# Substitutions in a nanobody directed against an alphaproteobacterial toxin

The target was a toxin from Alphaproteobacteria.

Target sequence: MIEIRFSNAAENDLAQIDTYSVSTFGNAVAADYMGGFTGAFRKLRDFPEAGRAMPALGRGIRYLSYRQHGIVYQFTGDDLLIVRIIHHAMDARRAVKQVKP

Starting nanobody sequence: QVQLQESGGGLVQAGGSLRLSCTTSGFTSSIYGISWFRQAPGEEREFVGAISLSYGTTDYADSVKGRFTISRDNAKNTFYLQMNSLKTEDTAVYYCAKGLPGGFASDPEDAAYWGQGTQVTVSS

Nothing was measured experimentally; all structures and binding effects were computational predictions.

## S29Y

Predicted affinity following S29Y (residues numbered sequentially along each chain) turned out lower than that of the starting design. In CDR1, the serine had only grazed E11 of the toxin, and the tyrosine found no lasting partner. The backbone-to-backbone hydrogen bond between nanobody P101 and toxin T38 was also lost, suggesting that the added bulk disturbed the fit elsewhere. The starting design remained the running best.

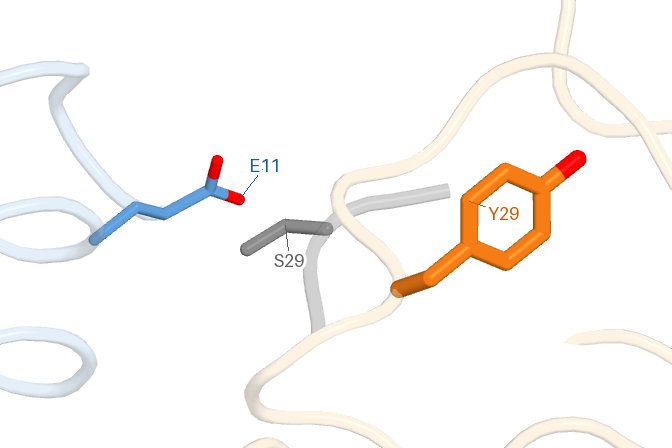
S29Y beside toxin E11, with the old side chain in gray, the new one in orange and the target in blue. These views use one predicted model apiece and draw its polar contacts as dashes; the text goes by what most predictions agree on, which may be fewer bonds.

## P101N

The nanobody was altered by P101N, and its modelled grip on the toxin was thereby loosened. This CDR3 proline had rested against toxin F6, L14 and F41 while its backbone hydrogen-bonded to T38. Asparagine instead lay against toxin M34 and bonded to its backbone. The nanobody shifted, and its I31 lost contact with toxin E11, L14 and A15. A polar amide was probably a poor match for the hydrophobic patch that proline had covered, and it was not retained.

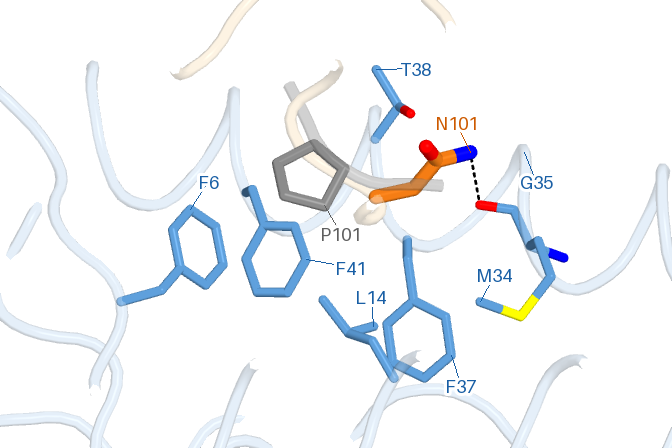
P101N among toxin residues including F6, L14, M34, T38 and F41.

## D110W

With D110W, engagement with the toxin was expected to be severely impaired. The CDR3 aspartate had formed a salt bridge with toxin R42 and leaned on T38, whereas the variant could not be placed reliably on the target. Tryptophan removed the negative charge and added a large ring system, either of which could have been responsible. Aspartate was kept.

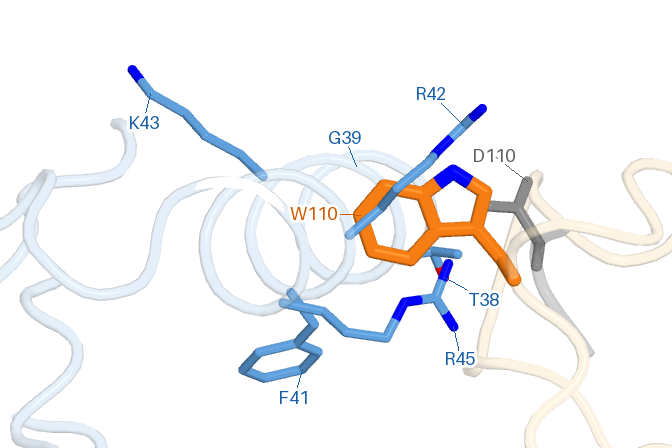
D110W laid onto the earlier design's pose, near toxin residues including T38, R42 and R45.

## Y32D

The interaction made by the Y32D variant lost much of its predicted strength against the running best. In CDR1, Y32 had both lain against toxin E11 and hydrogen-bonded to it. No dependable binding mode emerged with aspartate, plausibly because it offered neither the ring surface nor the hydroxyl donor, and brought a negative charge toward a glutamate. The variant was discarded.

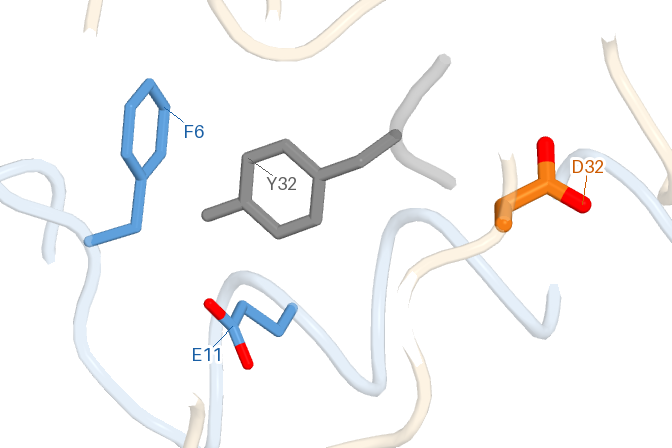
Y32D superimposed on the earlier design's pose, with toxin F6 and E11.

## G102E

Computed affinity following G102E turned out far lower. The CDR3 glycine had formed a backbone-to-backbone hydrogen bond with G35, in a helical part of the toxin. So close an approach between main chains leaves little room for a side chain, and glutamate may simply not have fitted, although the variant's structure was too uncertain to confirm this. Glycine stayed in place.

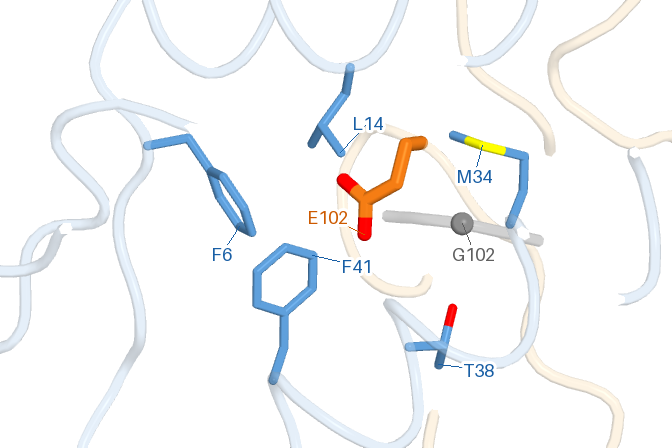
G102E with toxin F6, L14, M34, T38 and F41.

## Y55F/G102S

The nanobody was altered by Y55F/G102S, which greatly loosened its predicted hold. In CDR2, Y55 had hydrogen-bonded to toxin D18 and contacted V22 and A31; phenylalanine lacked the hydroxyl for that bond. Serine, meanwhile, added a side chain where nanobody G102 had met toxin G35. No convincing complex was obtained, the two effects could not be separated, and neither substitution was kept.

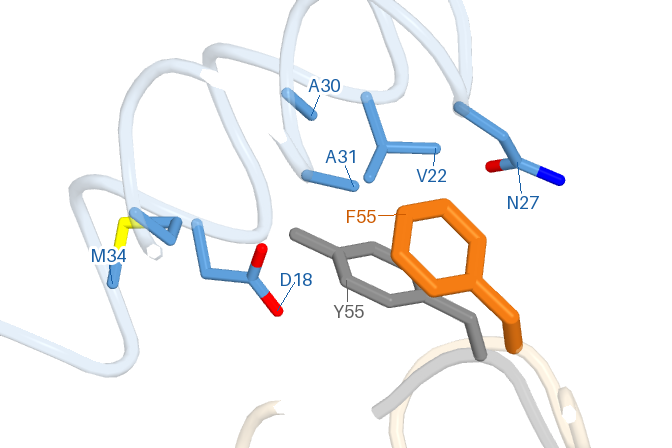
Y55F laid onto the earlier design's pose, near toxin residues including D18, V22 and A31.

## Y55R

Once the nanobody took on Y55R, its engagement with the toxin was predicted to be enhanced. Arginine replaced the tyrosine's hydrogen bond to toxin D18 with a salt bridge and still contacted A31, though no longer V22. Nanobody S54 gave up its own hydrogen bond to D18. Further away, nanobody Y32 gained contact with toxin F6, and nanobody Y113 bonded to the backbone of toxin I4.

Pairing a long, flexible, positively charged side chain with the aspartate probably outweighed the losses, perhaps helped by the more distant gains. This variant became the running best and the basis for subsequent substitutions.

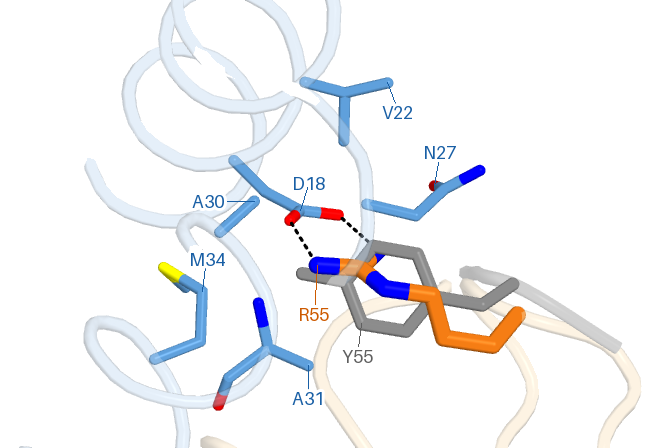
Y55R with toxin D18, V22, N27, A30, A31 and M34.

## G102W/E109D

The modelled interaction of the G102W/E109D variant was far weaker than that of the running best. Both CDR3 positions had bonded through their backbones, G102 to toxin G35 and E109 to toxin R45, and the variant had no well-defined position on the target. Since E109D conserved the charge, crowding by tryptophan seemed the likelier cause, in line with G102E, but neither change was tested alone. Both were dropped.

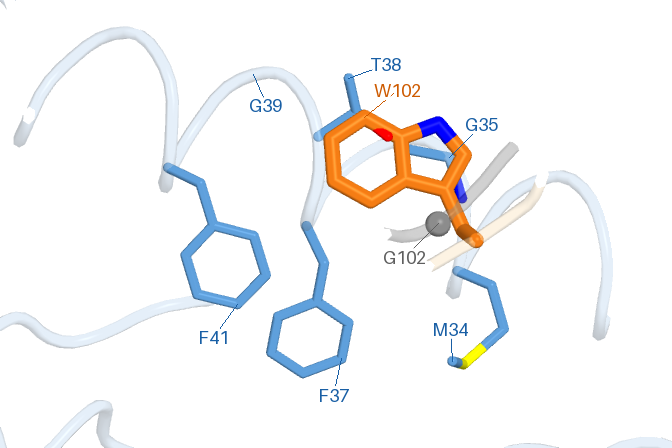
G102W superimposed on the earlier design's pose, near toxin residues including M34, G35 and T38.

## Y32R

Predicted affinity following Y32R fell sharply. In the running best, this CDR1 tyrosine touched toxin F6 and E11 and hydrogen-bonded to the latter. Arginine could in principle have paired with the glutamate, yet no trustworthy arrangement was found. Since both charges had now fared badly here, the position appeared to depend on the shape and hydroxyl of tyrosine, which was retained.

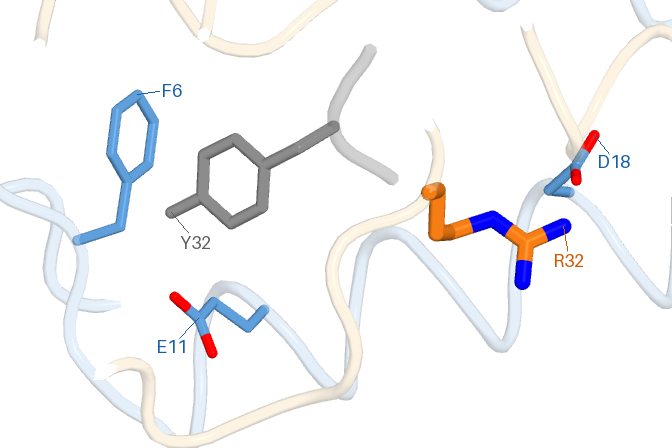
Y32R laid onto the earlier design's pose, with toxin F6, E11 and D18.

## G102F/G103H

CDR3 was altered by G102F/G103H, and the computed grip was thereby much loosened. Nanobody G102 had bonded to toxin G35, while its neighbor G103 had just brushed toxin T38. With two rings in their place, the bound geometry became uncertain. Crowding against the helix or loss of the backbone conformations open to glycine could have explained this. The pair was rejected.

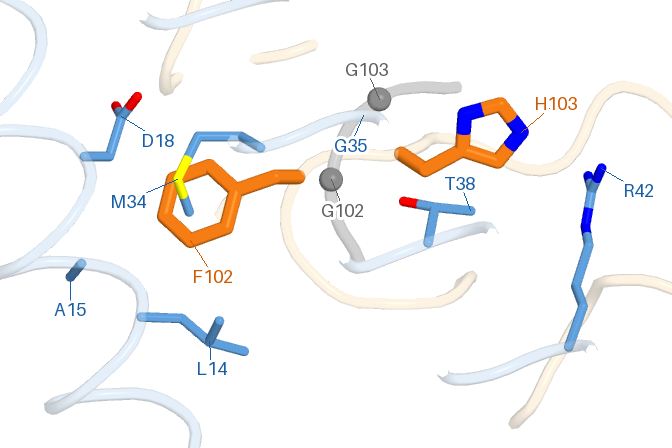
G102F/G103H among toxin residues including L14, M34, G35 and T38.

## G103Y/A111W

With G103Y/A111W, engagement was expected to be heavily impaired. Within CDR3, G103 had made only glancing contact with toxin T38, and the backbone of A111 had hydrogen-bonded to toxin R45. The variant gave no reliable complex. One or both aromatic side chains may have been too large for the loop to sit as before, and the running best was unchanged.

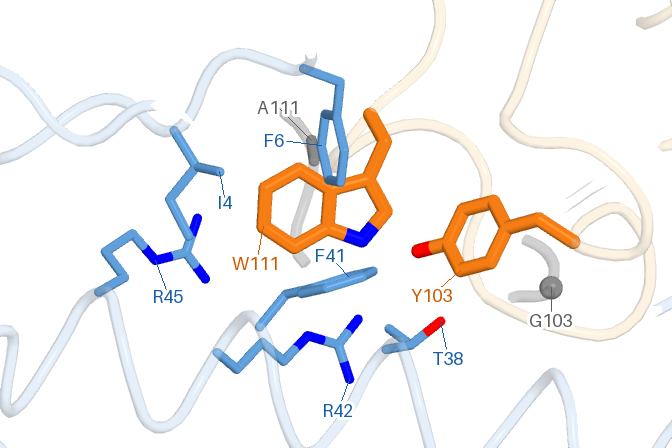
G103Y/A111W with toxin I4, F6, T38, F41, R42 and R45.

## E109V/D110S

The interaction made by the E109V/D110S variant lost a great deal of predicted strength. In CDR3, valine exchanged a backbone hydrogen bond to toxin R45 for packing against I4, F41, R42 and R45. Serine hydrogen-bonded to toxin T38 but could not replace the salt bridge with R42.

The nanobody also moved. Its Y32 reached toxin A15, its L100 reached toxin L14 and its K98 formed a salt bridge with toxin E11, while its I31 left toxin E11, L14 and A15. The new contacts evidently did not compensate. As with D110W, losing the charge opposite R42 was a plausible contributor, though it was not isolated. The variant was set aside.

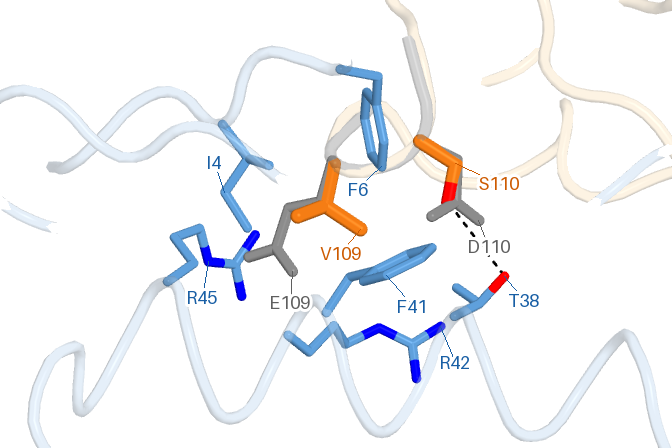
E109V/D110S with the old binder laid onto the new pose, near toxin I4, F6, T38, F41, R42 and R45.

## S29H/P101L

Modelled affinity following S29H/P101L turned out far lower. Nanobody S29 had scarcely met toxin E11, whereas P101 had covered toxin F6, L14 and F41 and bonded to T38. The variant could not be positioned with confidence. Leucine preserved hydrophobicity, so proline's compact, rigid ring may have mattered in itself. However, single substitutions at both positions had already been unfavorable, and either change could have contributed. Neither was adopted.

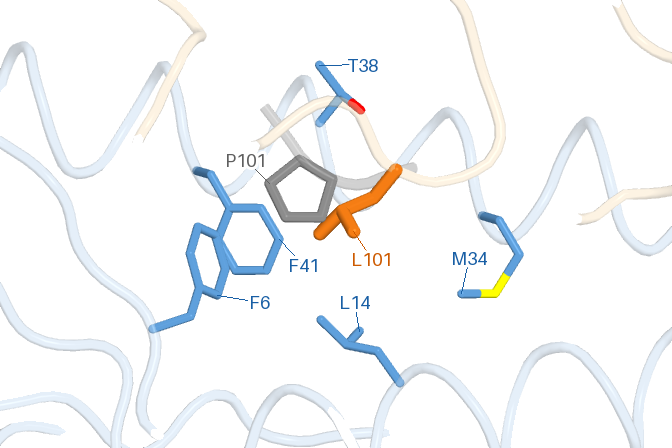
P101L with toxin F6, L14, M34, T38 and F41.

## Y32E/Y113R

The nanobody was altered by Y32E/Y113R, and its predicted hold slackened greatly. In CDR3, R113 contacted E3, in a toxin loop, and formed a salt bridge with it, replacing the tyrosine's bond to the backbone of toxin I4. In CDR1, E32 gave up the tyrosine's contacts with toxin F6 and E11 and set a like charge beside that glutamate, from which nanobody I31 also withdrew. Repulsion and lost packing probably outweighed the new ion pair, although the effect of Y113R alone remained unknown. The pair was not carried forward.

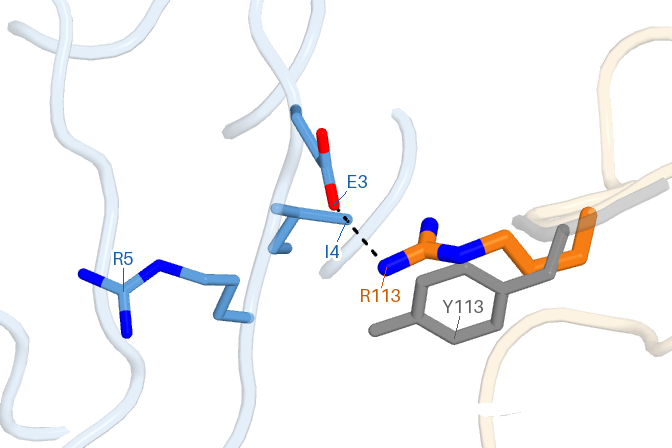
Y113R with toxin E3, I4 and R5.

## I31S

When the nanobody took on I31S, its computed engagement was severely impaired. The CDR1 isoleucine had lain across E11, L14 and A15 on one face of a toxin helix. With serine, no clear binding mode remained, presumably because a short polar side chain could not cover that surface. Isoleucine was kept.

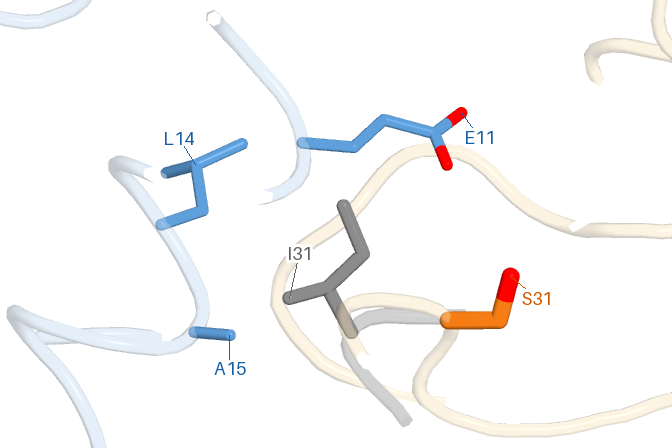
I31S with toxin E11, L14 and A15.

## G33A/A111I

The interaction made by the G33A/A111I variant gained predicted strength over the running best. Position 33, in CDR1, made no persistent contact with the toxin before or after, and I111, in CDR3, kept the backbone hydrogen bond to toxin R45. Nanobody G103 gained a backbone hydrogen bond to toxin T38, while nanobody Y32 lost contact with toxin F6.

These contacts did not clearly explain the gain. The larger side chains may have steadied the loops, but neither could be credited separately. Both were carried forward with Y55R as the new running best.

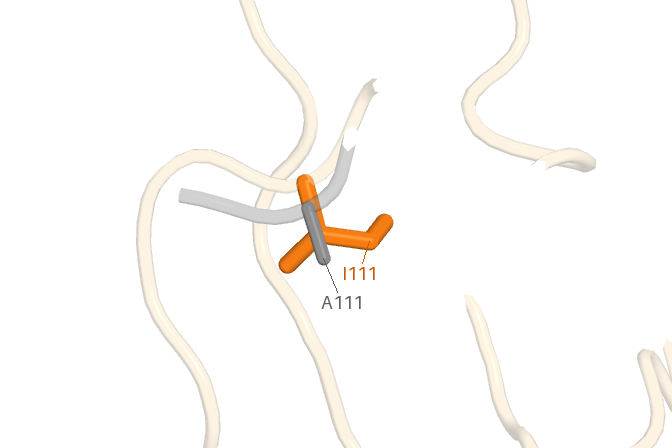
A111I, with no toxin residue close enough to be drawn.

## S106R/A112L

Predicted affinity following S106R/A112L turned out essentially unchanged. Neither original CDR3 residue had made sustained contact with the toxin; arginine likewise made none, and leucine only skimmed toxin I4 and F6. Nanobody S54 regained its hydrogen bond to toxin D18, and nanobody R55 recovered a contact with toxin A31 that had lapsed, without net benefit. Both positions seemed peripheral, and the running best stood.

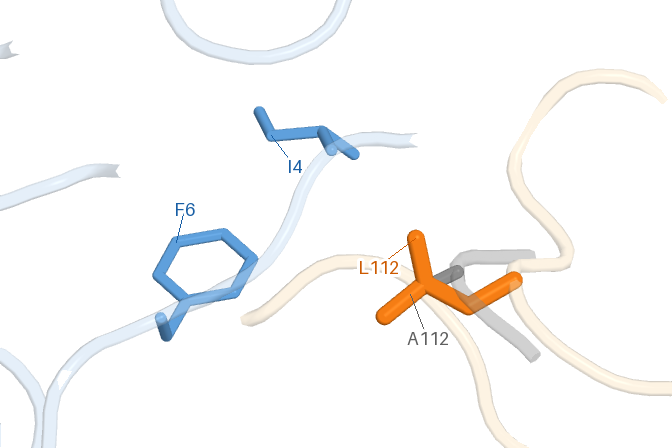
A112L with toxin I4 and F6.

## The final design: G33A/Y55R/A111I

The best design overall combined G33A, Y55R and A111I. It was predicted to bind far better than the starting nanobody, and its interface was modelled with confidence.

Final nanobody sequence: QVQLQESGGGLVQAGGSLRLSCTTSGFTSSIYAISWFRQAPGEEREFVGAISLSRGTTDYADSVKGRFTISRDNAKNTFYLQMNSLKTEDTAVYYCAKGLPGGFASDPEDIAYWGQGTQVTVSS

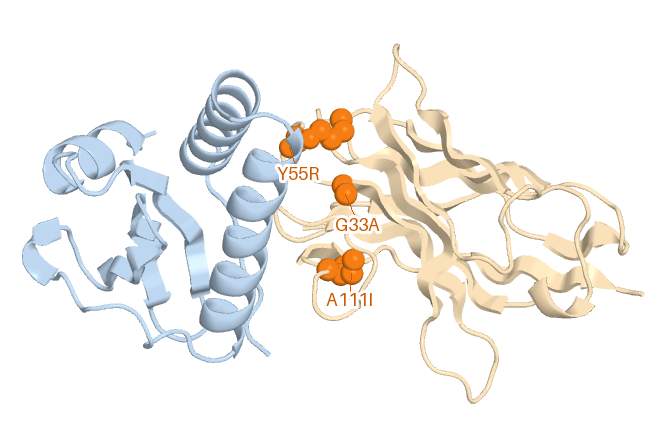
The whole final complex, with the toxin in pale blue, the nanobody in pale orange and the side chains that differ from the start as orange spheres.

## What the predictions favored against this toxin

The predictions favored nonpolar packing on a mostly helical surface. Nanobody I31 covered toxin E11, L14 and A15, while nanobody L100 and P101 together covered toxin F6, L14, T38, F41 and R42. Tyrosine was preferred at nanobody position 32, where it supplied both packing and a hydrogen bond to toxin E11. Complementary charges accompanied this packing, with nanobody R55 opposite toxin D18 and nanobody D110 opposite toxin R42.

The CDR3 backbone also carried the interface, bonding to toxin G35 and T38 through P101, G102 and G103, and to toxin R45 through E109 and I111. Nanobody Y113 added a bond to the backbone of toxin I4. Glycine was favored at position 102 and perhaps at 103, which was changed only in pairs. Alanine at 33 and isoleucine at 111 were favored together, for reasons that remained uncertain.

On the nanobody, the predictions argued against bulk at 29, polar replacements at 31 or 101, either charge at 32, side chains on the glycine pair and loss of the acid at 110. They also disfavored variants that gained new contacts while shifting I31 off its helix.